The starting design was a 68-residue minibinder, set against a phage regulatory CII family protein from Desulfovibrio (the sequence may be a single domain of it).

Target: MKQIRNTAVMEAMSEAVRKYGIKKIAPELDKEPSSLYGELNPYGDQSKAKLGLDDAIEAMRLTKNYAALELIAAELGMRVCPVDSMPDKEDVRDEMLDDTNMLSDFHESIRREEHPNVVRKFWTAIHNDIDQSMTAYESKHAQQARQ

Starting binder: SRADAVLSKLEEMYKNGEMDEEDFQIFRNMLMDAKAKGESTLSWLRDFVGMIAVGYPEYKDVLFSLLQ

Predicted complex (target, then binder):
């Protein structure tokens, strides 16, 4: 049976873990260092050792290195962007008002025919603001569901 | 043998301060166990040097060249 292995993604995971410290992260993942060396090996054609998805997510969280995630997205014809994980405002309604203001700024930049780089800045700002609004809503819903 | 060449390279890296003692013991123990079990085939050694390269990527090409 042919093993399917994405070398570029595994090289990115290996680099992230190596810079963090393989022996440091191994116990944080509840693994022996020797096991982690095998699971991170991007060159092992015959190896049965594989880094599980949950372990890869946690490793990216611990290292704060998301290169592997970016490569996965690129391979699938998508891209990832960091989101502001802290809403600017405590109330979802206030976050929605910020979205409206940012959308207006974006439309005005297009109407004024500003340079594409300037328009791109507004585009990026409104996307981040919309993500913040959704994060605030999801956080409030999660709190209510727990009750 | 190819296994002996890899072992000699590991010992050299450790002696020169290029590999820490914990890693050296991990890799040395894995190789010696594989040799004792008769499992240190070319295929196994390719995977093994790939593991070393996870921690020591600057040695990737040298280690794989020992297996050509």
């Amino acid at each position: 049976m042919k093993q399917i292995r994405n070398t570029a993604v595994m090289e990115a995971m290996s680099e992230a873990v190596r810079k963090y410290g393989i022996k440091k992260i191994a116990p944080e993942l509840d693994k022996e260092p020797s096991s982690l060396y095998g699971e991170l090996n991007p060159y092992g054609d015959q190896s049965k050792a594989k880094l599980g998805l949950d372990d890869a997510i946690e490793a990216m969280r611990l290292t704060k290195n998301y290169a592997a995630l970016e490569l996965i997205a690129a391979e699938l014809g998508m891209r990832v962007c960091p989101v502001d994980s802290m809403p600017d405002k405590e109330d979802v309604r206030d976050e929605m008002l910020d979205d409206t203001n940012m959308l207006s700024d974006f439309h005005e930049s297009i109407r004024r025919e500003e340079h594409p780089n300037v328009v791109r800045k507004f585009w990026t700002a409104i996307h981040n603001d919309i993500d913040q609004s959704m994060t605030a809503y999801e956080s409030k819903h999660a709190q209510q569901a727990r009750q | 043998s190819r296994a002996d060449a890899v072992l000699s390279k590991l010992e050299e890296m450790y002696k020169n301060g290029e590999m820490d003692e914990e890693d050296f013991q991990i890799f040395r123990n894995m190789l010696m166990d594989a040799k004792a079990k008769g499992e240190s085939t070319l295929s196994w050694l390719r995977d093994f040097v790939g593991m070393i390269a996870v921690g020591y990527p600057e040695y990737k090409d040298v280690l794989f060249s020992l297996l050509q």

The binder's helix 2 and the loop before it lay along target Lys23, Ser34 and Tyr37, with Asp20 and Asp23 forming salt bridges to the lysine. Helix 3 covered the target's surface from Tyr37 to Asp45 and reached Arg18, while helix 4 rested against target Arg18 and Tyr43.

All structures and outcomes here were computed, not measured. Each variant was built on, and compared with, the best design so far, called the baseline.

## Variant 1: G55M

The model's output for G55M was severely impaired binding. Binder Gly55, in helix 3, had only grazed target Arg18, Ile22 and Tyr37, and with methionine there the binder could not be placed reliably. Glycine has no side chain, so it may have allowed a close approach that methionine obstructed.

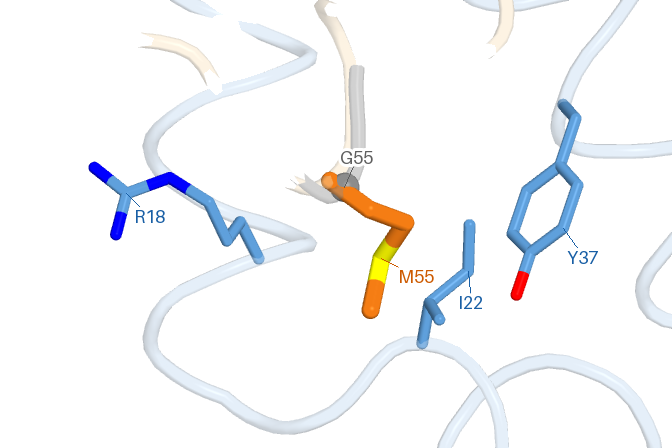
G55M near target Arg18, Ile22 and Tyr37, with the old side chain in gray, the new one in orange and target residues in blue. Only one of the repeated predictions is pictured each time, with dashes for its possible hydrogen bonds; the discussion ignores those that don't recur across predictions.

## Variant 2: I26V+G55Q

With I26V+G55Q, the predicted interaction was undermined. In helix 2, the shorter Val26 kept isoleucine's contact with target Ser34. Gln55 pressed against target Ile22 and Tyr37, which glycine had only brushed. A polar amide may have fitted poorly between those largely nonpolar side chains, although either substitution could have caused the loss.

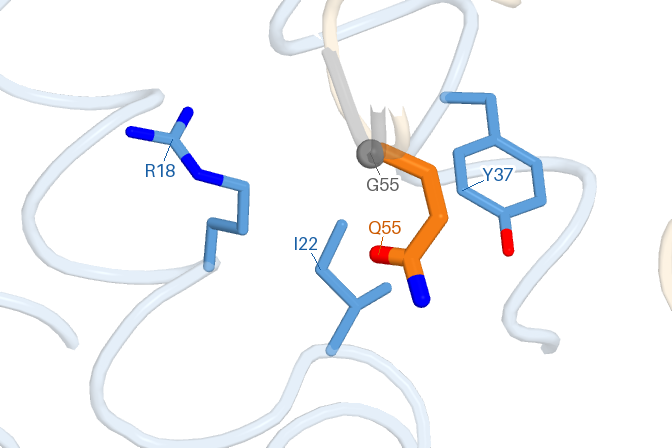
G55Q with target Arg18, Ile22 and Tyr37.

## Variant 3: S40L+M51A

S40L+M51A was a predicted gain for binding and became the baseline. Binder position 40, in a loop, made no lasting target contact as either serine or leucine. In helix 3, Met51 had touched target Tyr37, Gly38 and Asn41, whereas Ala51 touched only Tyr37. Binder Met30 also gained a contact with target Ser34.

The smaller side chain may have let the helices settle better against the target, but the credit belonged to the pair.

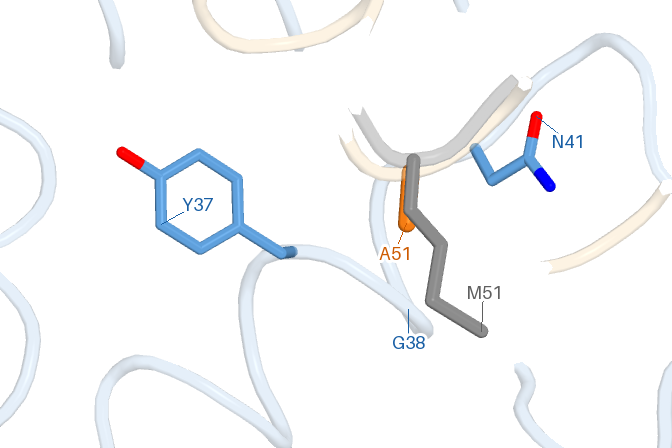
M51A with target Tyr37, Gly38 and Asn41.

## Variant 4: M30Q

By prediction, the M30Q variant may well bind about as tightly as the baseline, which was kept. Met30 in helix 2 had rested against target Ser34, and glutamine only skimmed it. Among other shifts, binder Ile26 lost contact with target Pro33, while binder Lys60 gained a hydrogen bond to target Tyr43. Either the methionine contact contributed little or the changes offset one another.

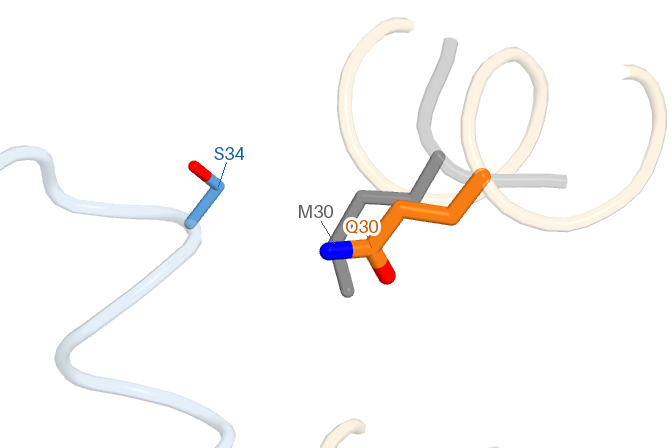
M30Q beside target Ser34.

## Variant 5: G50D+Y56I

G50D+Y56I was predicted to weaken binding sharply. Binder Gly50 in helix 3 had lightly touched target Asn41 and Tyr43, and Tyr56, in the following loop, had lightly touched target Tyr37. The variant gave no dependable bound arrangement. Aspartate may have forced charge and bulk into a narrow space, or losing the aromatic ring may have unsettled the loop.

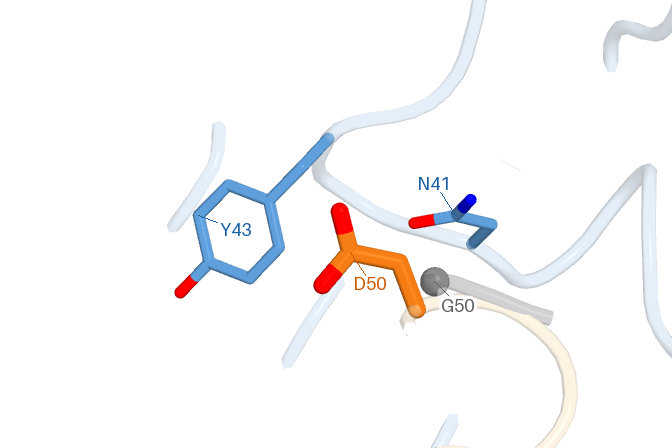
G50D with target Asn41 and Tyr43.

## Variant 6: D20E+V54W

For D20E+V54W, the model indicated impaired binding. Glu20 preserved the binder loop's salt bridge to target Lys23. Val54, in helix 3, had nestled against target Tyr37, Leu40 and Asn41 while its backbone hydrogen-bonded to Arg18.

Tryptophan spread further, onto target Ser14, Val17, Arg18, Ile22 and Pro42, and hydrogen-bonded to the backbone of Tyr37, but the bond to Arg18 disappeared. The large ring may have shifted the helix, though D20E could also have contributed.

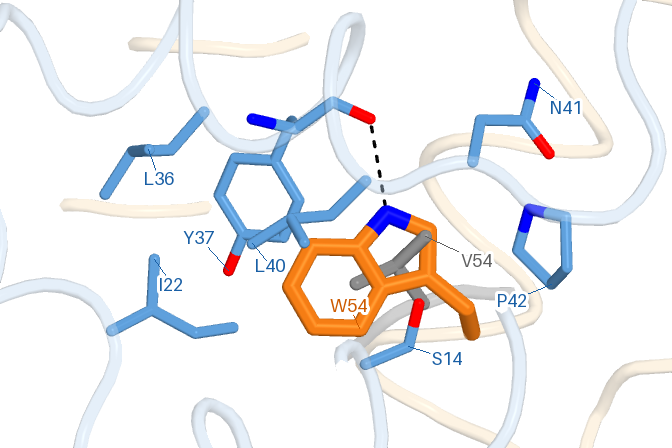
V54W among target Ser14, Ile22, Leu36, Tyr37, Leu40, Asn41 and Pro42.

## Variant 7: E22D+A53L

E22D+A53L undermined the modelled interaction. In helix 2, Asp22 still touched target Lys23 as glutamate had, but the neighboring Asp23 no longer lay snugly against that lysine. In helix 3, Leu53 made a fuller contact with target Tyr43 than alanine had. Shortening the acid may have disturbed the cluster around Lys23, but the two effects could not be separated.

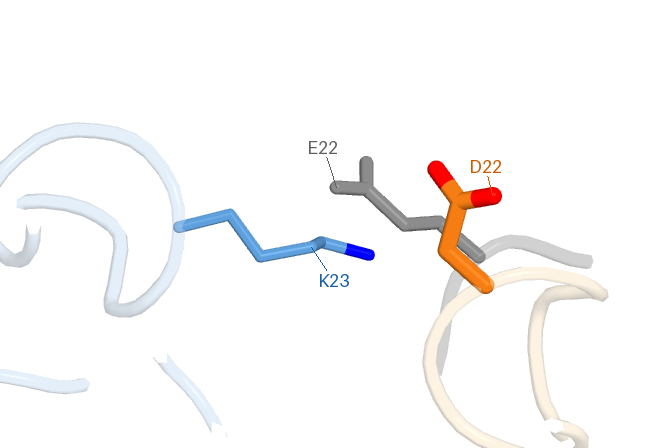
E22D beside target Lys23.

## Variant 8: P57K

P57K was a computed loss for binding and was not kept. Pro57, in helix 4, had leaned on target Arg18. Lysine instead formed a salt bridge with target Glu15, and the backbone hydrogen bond from binder Val54 to Arg18 was lost. An exposed salt bridge is often worth little, and this one apparently could not replace the rigid proline's fit against the arginine.

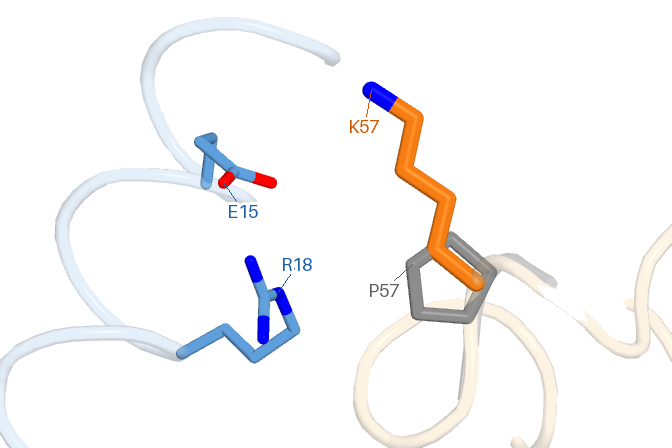
P57K with target Glu15 and Arg18.

## Variant 9: E22K

Going by the prediction, the E22K variant may well bind far less tightly than the baseline. Binder Glu22 had lain against target Lys23, alongside the salt bridges from Asp20 and Asp23. With lysine in its place, no trustworthy complex emerged. The likely explanation was that a positive charge repelled Lys23 and spoiled the acidic patch receiving it.

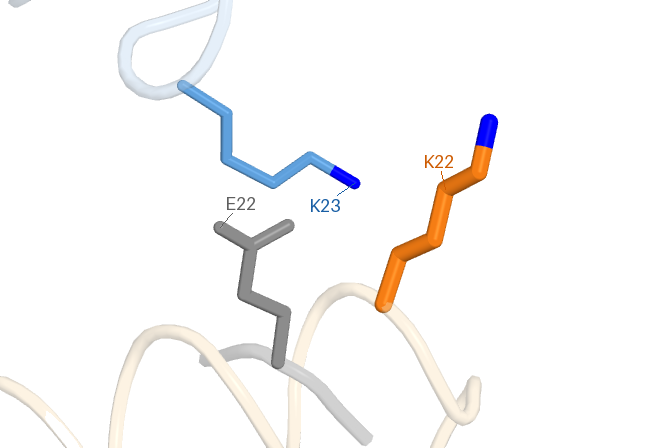
E22K beside target Lys23.

## Variant 10: Y59F

Y59F was predicted to strengthen binding, and it joined S40L+M51A in the baseline. Neither tyrosine nor phenylalanine at this helix 4 position made a persistent target contact, so the contacts did not explain the gain. Removing the hydroxyl may have improved the binder's own packing, but that was only a guess.

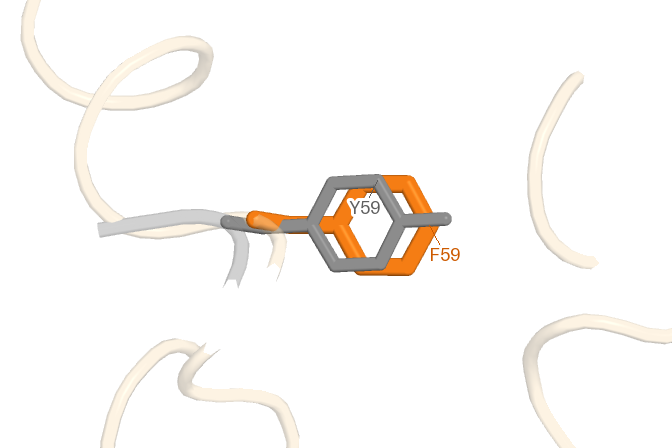
Y59F, with no target residue close enough to be drawn.

## Variant 11: G55A

The model reported greatly impaired binding for G55A. Where glycine had only brushed target Arg18, Ile22 and Tyr37, alanine's methyl group pressed on Tyr37, and binder Ile26 also came into contact with that ring.

This single substitution showed how little it took to upset the position. Together with the methionine and glutamine results, it suggested that the site needed glycine's lack of a side chain or its backbone freedom.

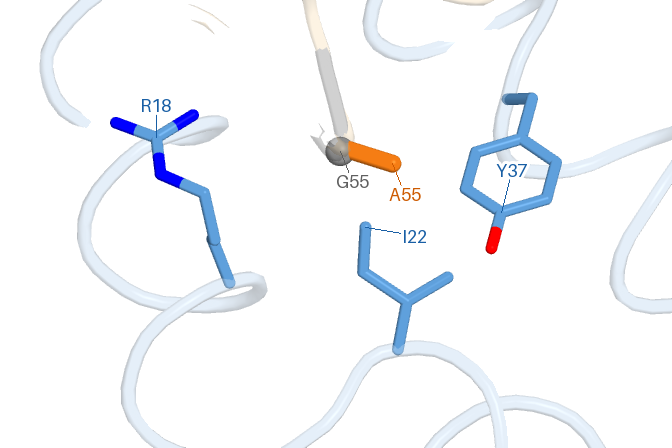
G55A with target Arg18, Ile22 and Tyr37.

## Variant 12: I26P

Due to I26P, the predicted interaction was badly undermined. Binder Ile26 had covered target Pro33 and Ser34, whereas proline kept only a faint touch on Ser34. Binder Asp23 loosened against target Lys23, and Met30 came away from Ser34. Proline lacks the backbone NH that a helix uses for hydrogen bonding, so it probably distorted helix 2 as well as shrinking the contact.

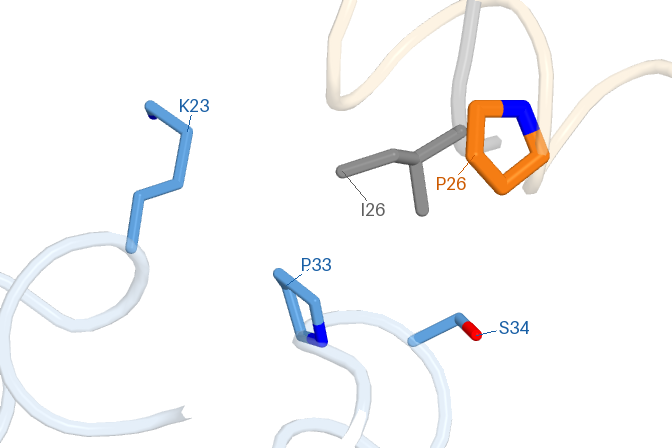
I26P with target Lys23, Pro33 and Ser34.

## Variant 13: V54F

V54F was a loss for binding in the model. Phenylalanine kept valine's contacts with target Tyr37, Leu40 and Asn41 and added Ser14, Arg18, Ile22 and Pro42. As with tryptophan, however, the backbone hydrogen bond to Arg18 vanished. With no second substitution involved, this was better evidence that extra bulk compromised the fit even as it covered more surface.

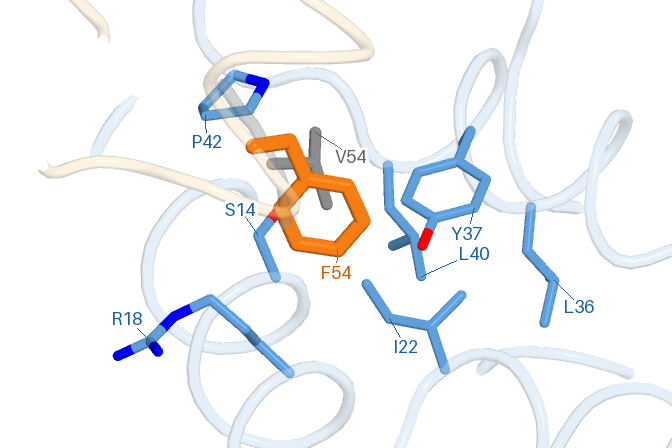
V54F among target Ser14, Arg18, Ile22, Leu36, Tyr37, Leu40 and Pro42.

## Variant 14: S43R+V54L

As modelled, the S43R+V54L variant may well bind much more weakly than the baseline. Binder Ser43, in helix 3, had grazed target Lys48. Arginine found no stable partner and may have been repelled by that lysine.

Leu54 kept target Tyr37 and Leu40 and reached Ser14, Ile22 and Pro42, but gave up Asn41 and the hydrogen bond to Arg18. This echoed the other replacements of Val54, although the size of the drop could not be pinned on leucine alone.

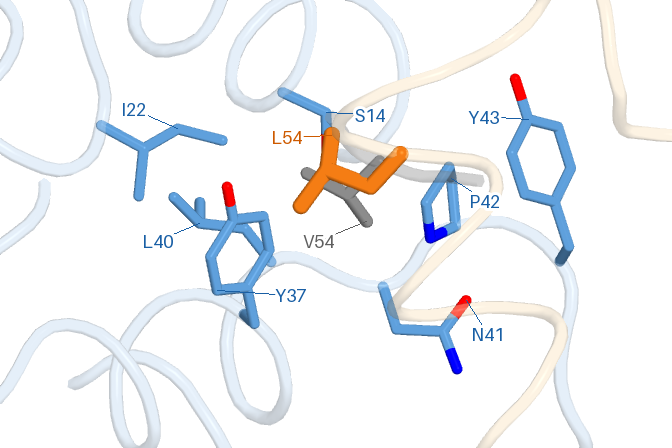
V54L among target Ser14, Ile22, Tyr37, Leu40, Asn41, Pro42 and Tyr43.

## Variant 15: E22W

E22W was predicted to weaken binding. Tryptophan kept glutamate's contact with target Lys23 and extended to target Ile22 and Pro33, but binder Asp20 and Asp23 both lost their salt bridges to the lysine. As with the other changes to Glu22, disturbing the acidic cluster seemed costly, and added nonpolar contact did not make up for it.

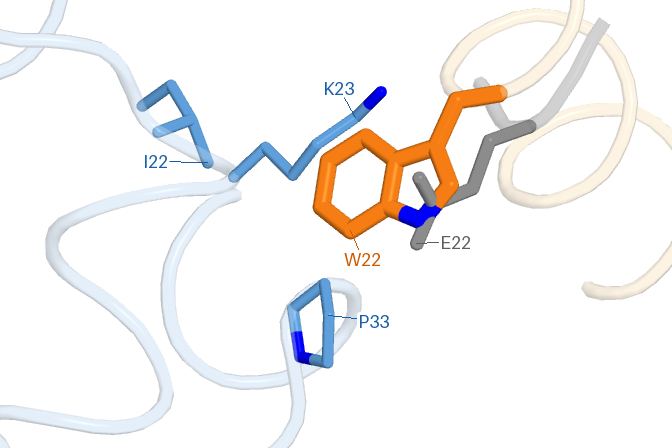
E22W with target Ile22, Lys23 and Pro33.

## Variant 16: V49P+A51M

The model's output for V49P+A51M was impaired binding. Binder position 49 had no regular target contact before or after, but a proline there could have kinked helix 3. Restored Met51 touched target Gly38 as well as Tyr37, while binder Asp23 loosened against target Lys23. The result was consistent with a preference for alanine at 51, but the proline alone might have accounted for it.

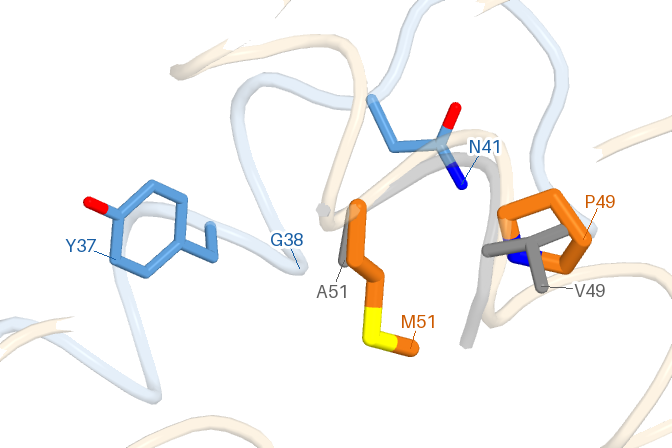
A51M and V49P, with target Tyr37, Gly38 and Asn41.

## What the predictions favored

The best design carried S40L+M51A+Y59F. It was predicted to bind far better than the starting design, with a confidently modelled interface.

Final binder: SRADAVLSKLEEMYKNGEMDEEDFQIFRNMLMDAKAKGELTLSWLRDFVGAIAVGYPEFKDVLFSLLQ

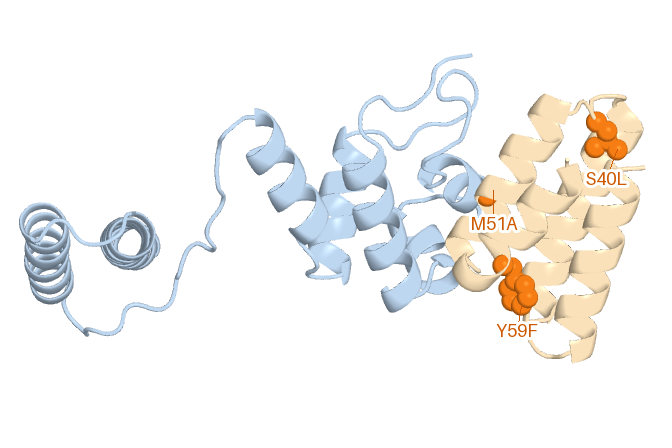
The final complex, with the target in pale blue, the binder in pale orange and the side chains that differ from the start as orange spheres.

The predictions favored an acidic cluster of binder Asp20, Glu22 and Asp23 around target Lys23. Target Tyr37 was the hub, hydrogen-bonded by Asp23 and contacted by Phe27, Ala51 and Val54. Hydrophobic Ile26 covered target Pro33 and Ser34, while binder Asp47 hydrogen-bonded with target Asn41 and Asp45. Position 30 accepted either methionine or glutamine.

Near target Arg18, the preference was for compact binder residues: valine at 54, with its backbone hydrogen bond intact, glycine at 55 and proline at 57. Alanine at 51 and leucine at 40 were favored as a pair, and phenylalanine at 59 helped without a steady target contact.

The predictions argued against any side chain at 55, extra bulk at 54, a positive or bulky residue at 22, and proline at 26. Touching more of this target was repeatedly unhelpful when it cost the hydrogen bond to Arg18 or the salt bridges to Lys23.